The target is PRTRC system protein C, a bacterial protein, and the sequence used here may cover just one domain of it. The binder is a 119-residue nanobody.

Target sequence: MTKPSEITVTEVQRKFIYEGRELADFNPELGAEDIKKMHAMTIPELASAVVEGPELKDGAHVYTFKKRLGTKG

Starting nanobody: QVKLQESGGGLVQPGGSLRLSCASSVPVSSLFFMGWYRQAPGKQRELVAGINSGGNTMYADSVKGRFTISRDDAKNTVFLQMNSLTTEDTAVYYCNAIEEIRGIYTNYWGQGTQVTVSS

In silico complex, binder last:
Amino acid sequence: MTKPSEITVTEVQRKFIYEGRELADFNPELGAEDIKKMHAMTIPELASAVVEGPELKDGAHVYTFKKRLGTKG
Amino acid sequence: QVKLQESGGGLVQPGGSLRLSCASSVPVSSLFFMGWYRQAPGKQRELVAGINSGGNTMYADSVKGRFTISRDDAKNTVFLQMNSLTTEDTAVYYCNAIEEIRGIYTNYWGQGTQVTVSS
Repeated sequence: MTKPSEITVTEVQRKFIYEGRELADFNPELGAEDIKKMHAMTIPELASAVVEGPELKDGAHVYTFKKRLGTKG
Repeated sequence: QVKLQESGGGLVQPGGSLRLSCASSVPVSSLFFMGWYRQAPGKQRELVAGINSGGNTMYADSVKGRFTISRDDAKNTVFLQMNSLTTEDTAVYYCNAIEEIRGIYTNYWGQGTQVTVSS
């Protein structure tokens, strides 16, 4: 007597991209900003990075972390 | 398998403090991440604070400067010191641990402890 329709909303595939590489999704219950903050514990520049997306690509929601560039001349 | 036991929740007045504890059945130093989430009625679960195996910490913007996460390896326990509480901090607080083995991340959750900030 199972209703699978109530669960399907949580199975959106997603990917996190930083400088062309895929970063791990540590916890599917977190939004992209929180995933970025977790990665920032080992990649400090992500603390101030911007989360872009999602974009639908190949059946997945792709989020991109863009580091905030300083005023480099 | 990691088992987590929260304690320390309760009723407190605005401006008050509480300290939450999360005891782990395995050494906390062996876990990839331990953290506290909270969920208020009708709202999404929110990551509040976390600490990794190397001792690096993170905080939600809404609690930065008021909450402090810490780890006691001898007690296999992670603490959340919550100061300057407001009614917006009222929620069920859940302890979370992430175990990493060969690139596989497994999430474990406690049962939750209620924190109520009310005059």

Numbering runs sequentially along each chain and follows no antibody scheme. The site on the target comprises a loop, A24 to L30, and a helical face presenting D34, K37, M38, M41 and T42. The nanobody meets it with all three CDRs and with framework residues Y37, R45 and L47.

All structures and outcomes here come from computation, and none has been measured experimentally. Each trial makes substitutions in the reference, the best design so far, and is compared with it.

## Trial 1: F33H+G50A

F33H+G50A is worth a look, because it is predicted to improve binding. In CDR1, F33 lies against the target's M38 and M41, and histidine keeps these contacts while also reaching the target's F26. In CDR2, G50 only grazes the target's M41, and alanine brushes M38 as well. The smaller, more polar ring may fit better between loop and helix, but this trial cannot divide the credit. Both substitutions enter the reference.

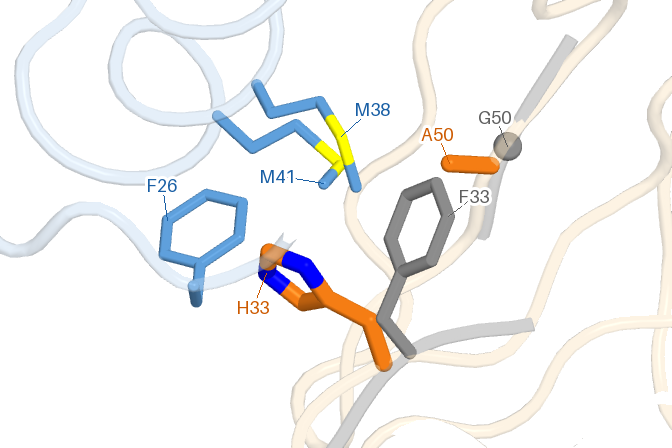
F33H+G50A beside the target's F26, M38 and M41, with old side chains in gray, new ones in orange and target residues in blue. Here and below, any dashes link polar atoms that lie close in one sampled model; the discussion ignores those that don't recur across predictions.

## Trial 2: M58F+N107F

M58F+N107F renders the binder far less potent in the prediction. In the reference, M58 of CDR2 rests against the target's K37 and M41, while N107 of CDR3 hydrogen-bonds to the target's N27 and the backbone of F26. The variant cannot be placed reliably, so there are no new contacts to read. Either rigid ring might crowd the interface.

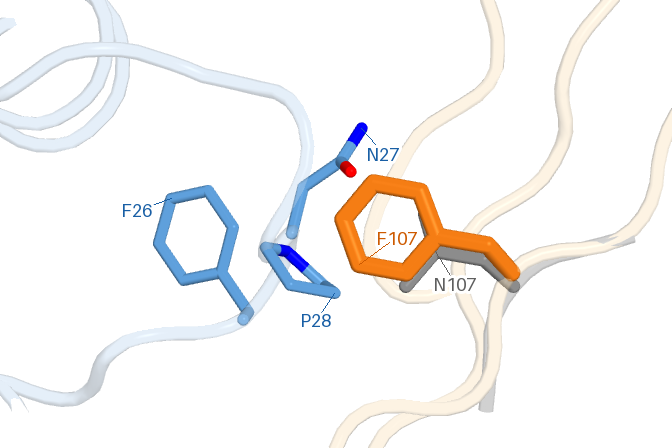
N107F, with the variant laid onto the earlier design's pose, near the target's F26, N27 and P28.

## Trial 3: F32W

Against the reference, F32W likely ties on binding. Tryptophan preserves this CDR1 position's contact with the target's F26 and extends to its H39, while the binder's A50 and M58 settle against the target's M38. However, the binder's H33 leaves F26, and N107 loses its hydrogen bond to the target's N27. Gains and losses may cancel, and F32 stays.

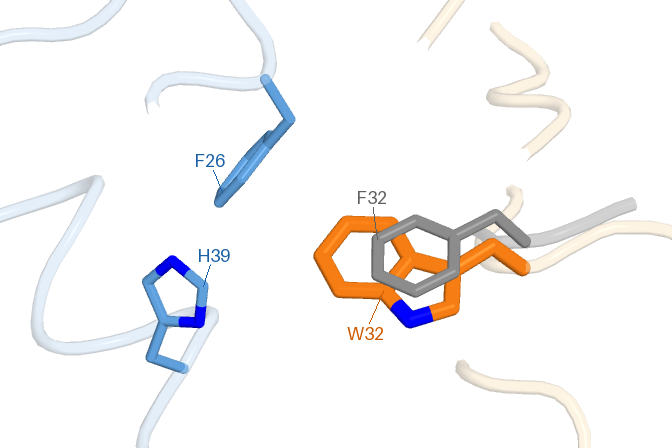
F32W with the target's F26 and H39.

## Trial 4: H33F

H33F deserves a look, because it is predicted to impair binding severely. Restored phenylalanine still touches the target's M38 and M41 but misses F26, while the binder's A50 gains contact with M41. Since A50 remains, this isolates position 33: histidine is strongly favored in this background, perhaps because it fits against both loop and helix.

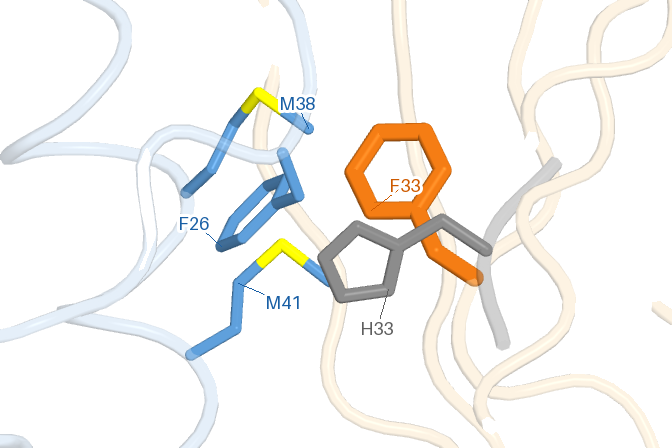
H33F with the target's F26, M38 and M41.

## Trial 5: N52Y

N52Y leaves the binder much less potent, as modelled. N52, in CDR2, sits against the target's M41, and with tyrosine no dependable binding arrangement emerges. A neighboring methionine might seem to invite an aromatic ring, but there may be too little room for one.

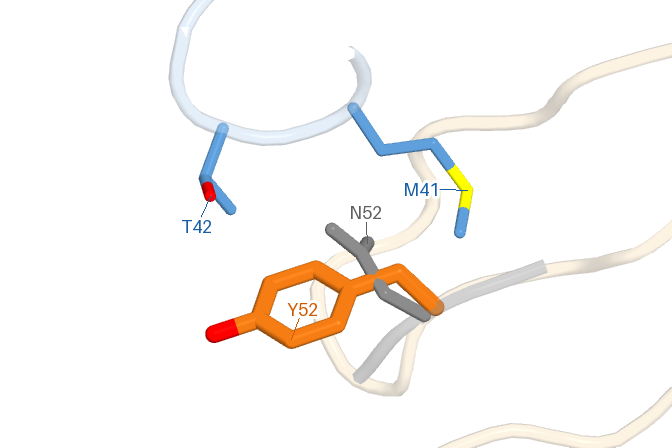
N52Y near the target's M41 and T42.

## Trial 6: I51D

Against the reference, I51D likely loses heavily on binding. Both residues only skim the target's M41, and the binder's A50 gains contact there. The losses lie in the framework: Y37 gives up its hydrogen bond to the target's N27, R45 its salt bridge to E29, and L47 its contact with L30. This isoleucine usually points into a nanobody's core, so a charge here may disturb the fold that presents those residues.

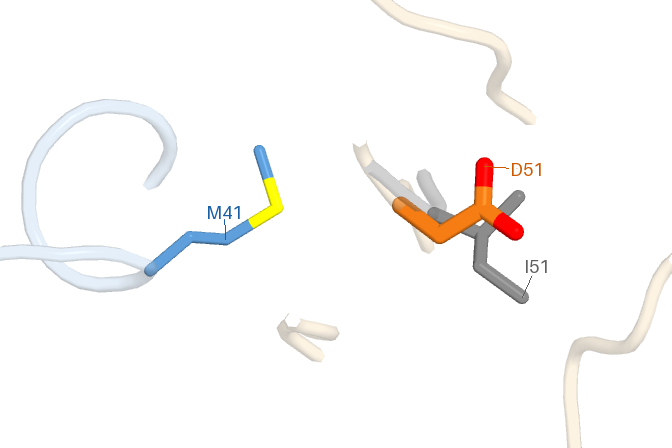
I51D beside the target's M41.

## Trial 7: N52L

N52L merits attention, because it sharply weakens predicted binding. Asparagine's contact with the target's M41 gives way to a complex too uncertain to interpret. Leucine is close to asparagine in size, so bulk alone is an unlikely explanation for both this result and tyrosine's. The polar amide may help hold CDR2 in shape.

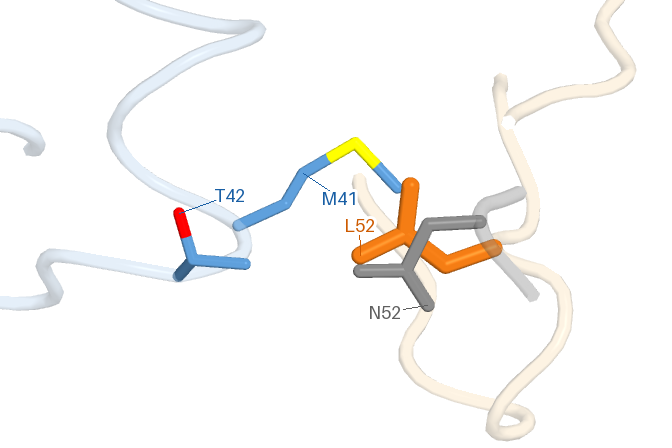
N52L near the target's M41 and T42.

## Trial 8: N107L

N107L renders the binder neither more nor less potent in the prediction. Leucine cannot form the hydrogen bonds to the target's N27 and F26 backbone, yet it still nestles against N27. A nonpolar side chain of similar size apparently compensates, perhaps because it costs less to remove from water. The reference keeps N107.

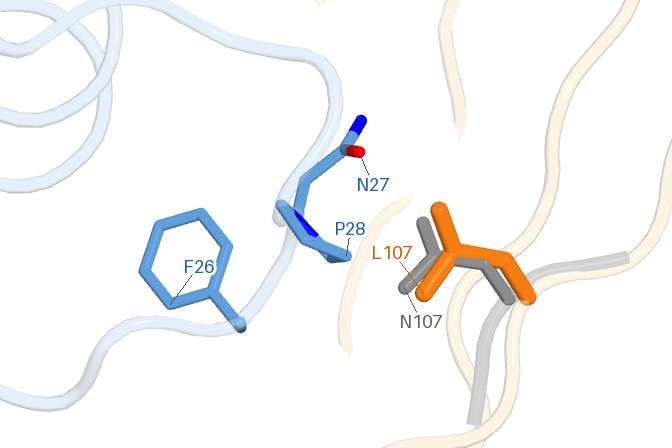
N107L with the target's F26, N27 and P28.

## Trial 9: T57Y

Against the reference, T57Y likely draws level on binding. This CDR2 position makes only glancing contact with the target's M41, before and after. The added ring presumably points away from the interface, and it is not carried forward.

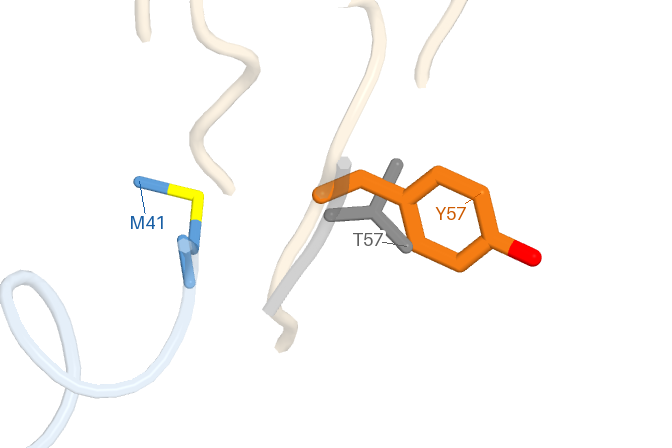
T57Y beside the target's M41.

## Trial 10: F32L+N96I

F32L+N96I is worth examining, because it impairs computed binding. Leucine maintains contact with the target's F26, and position 96, at the base of CDR3, remains at the fringe of the target's N27. The binder's N107 loses its hydrogen bond to N27, but that also happens with F32W, which ties. The contacts therefore explain little, and neither substitution can be singled out.

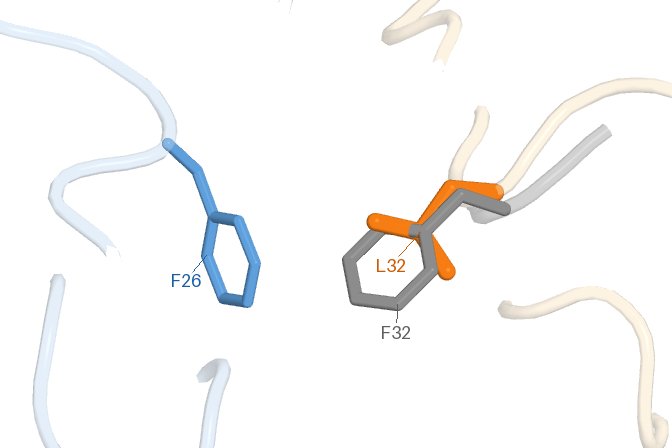
F32L beside the target's F26.

## Trial 11: N107S

N107S makes the binder less potent, by prediction. Serine has no lasting contact with the target, giving up both the hydrogen bonding to its loop and the packing against N27, although the binder's A50 gains contact with the target's M41. Set beside leucine's tie, this suggests that reaching N27 matters more than polarity.

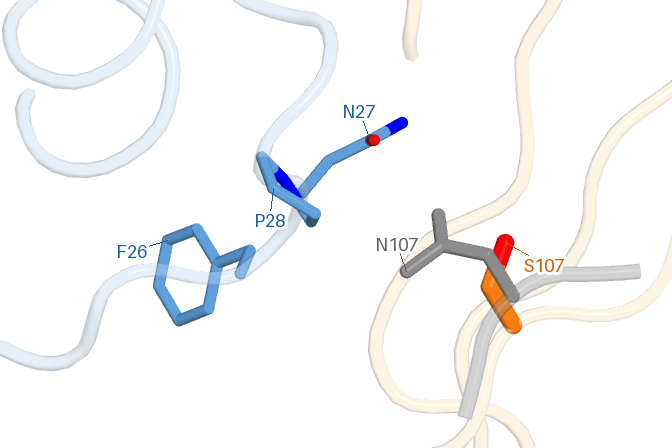
N107S near the target's F26, N27 and P28.

## Trial 12: A50P+I98Y

Against the reference, A50P+I98Y likely loses on binding. Proline presses against the target's M41, which alanine only brushes, and tyrosine retains the CDR3 isoleucine's contact with the target's F26. Meanwhile the binder's Y105 leaves F26, and N107 loses its hydrogen bond to the target's N27. The larger ring may displace its neighbors, or proline may strain the backbone.

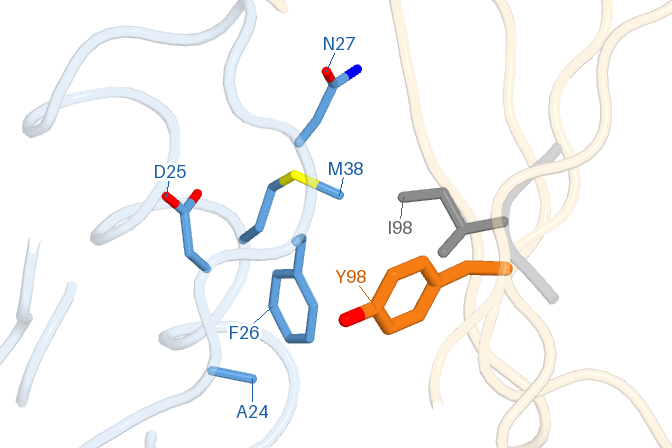
I98Y with the target's A24, D25, F26, N27 and M38.

## Trial 13: M58F+I104P

M58F+I104P bears a look, because it is expected to impair binding greatly. M58 lies along the target's K37 and M41, whereas I104 in CDR3 has no persistent target contact. The variant yields no trustworthy placement. M58F is shared with trial 2, which casts suspicion on it, but proline could independently distort CDR3.

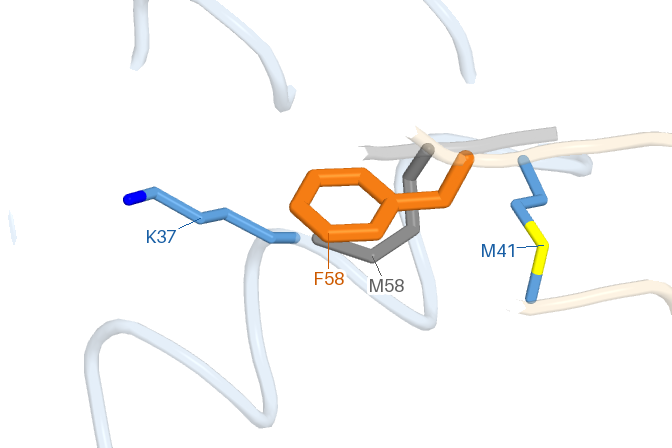
M58F near the target's K37 and M41.

## Trial 14: N52M+M58L

N52M+M58L renders the binder far less potent in the model. Both positions broaden their contact with the target: M52 adds T42 to M41, and L58 adds M38 to K37 and M41. But the binder's H33 comes away from the target's F26, and L47 from L30 and M38. Extra packing at the helix may shift the binder off its other supports, though either substitution could be responsible.

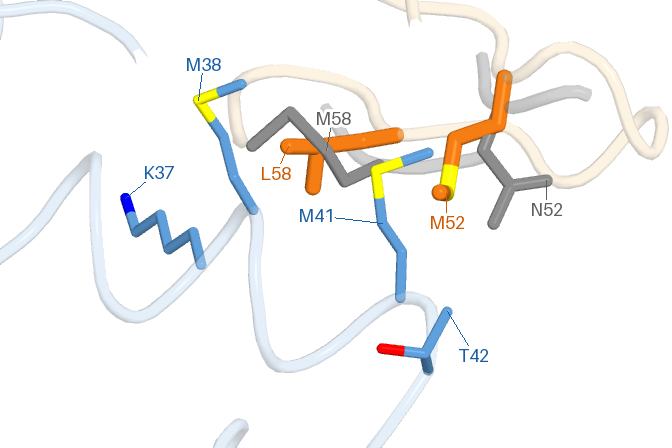
N52M+M58L with the target's K37, M38, M41 and T42.

## Trial 15: T57V

Against the reference, T57V likely ties on binding. Valine swaps threonine's hydroxyl for a methyl and remains just as marginal to the target's M41. Together with tyrosine's tie, this suggests a tolerant position, and T57 stays.

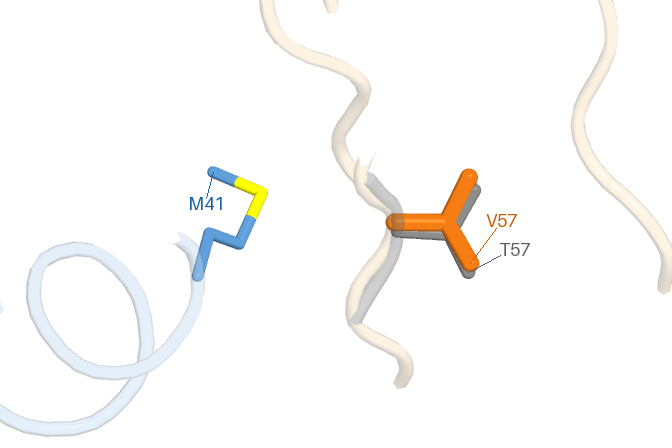
T57V beside the target's M41.

## Trial 16: F32D

F32D is worth a look, because it improves predicted binding. Aspartate only grazes the target's F26, against which phenylalanine rests, and the binder's H33 loses contact with the target's M41. These contacts do not explain the gain, although a small charged residue might suit a partly exposed position or let CDR1 settle differently. F32D joins the reference.

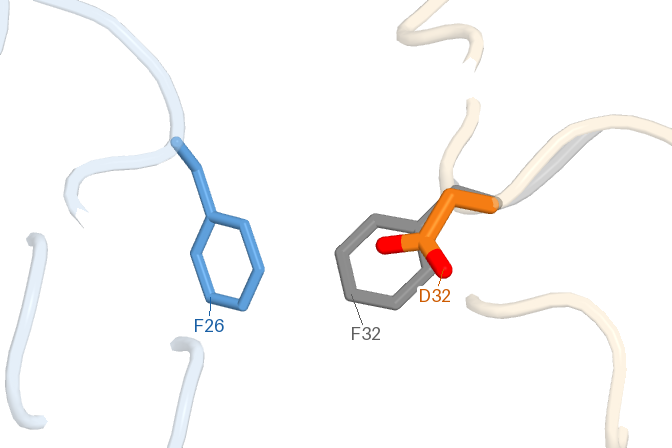
F32D beside the target's F26.

## What the target wants

The best design carries F32D+F33H+G50A. It is predicted to bind far better than the starting nanobody, with a confidently modelled interface.

Final sequence: QVKLQESGGGLVQPGGSLRLSCASSVPVSSLDHMGWYRQAPGKQRELVAAINSGGNTMYADSVKGRFTISRDDAKNTVFLQMNSLTTEDTAVYYCNAIEEIRGIYTNYWGQGTQVTVSS

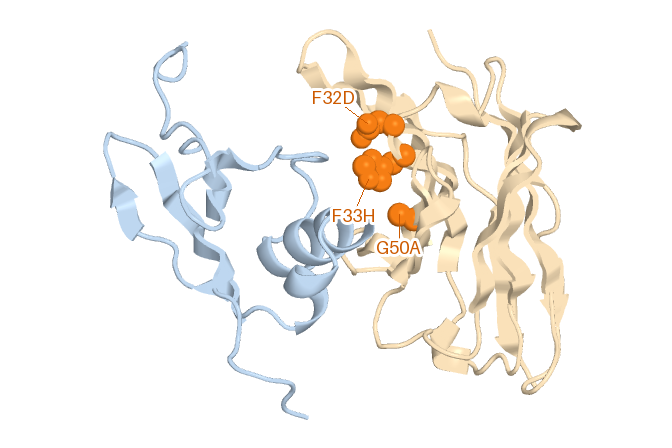
The whole final complex, with the target in pale blue, the binder in pale orange and side chains that differ from the start as orange spheres.

The predictions favor a binder that holds the target's loop and helix together. At the loop, the binder's H33, I98 and Y105 gather around the target's F26, while Y37 and N107 hydrogen-bond to N27. Histidine is strongly preferred to phenylalanine at 33, and 107 seems to need a medium-sized side chain, asparagine or leucine. Position 32 does better with aspartate than with an aromatic ring.

At the helix, the binder's N52, N56 and M58 meet the target's M41, and the predictions favor keeping the polar amide at 52. Flexible methionine at 58 and alanine at 50 are the safer choices, though neither is tested alone. The framework completes the modelled interface: L47 lies against the target's L30, D34 and M38, W109 against E29, and R45 and D61 form salt bridges with E29 and K37, respectively.

Binder position 57 appears tolerant. The predictions argue against aspartate at 51, hydrophobic replacements at 52, serine at 107 and, less certainly, phenylalanine at 58. Added hydrophobic contact alone is a poor guide here, especially when existing contacts with the target's loop give way.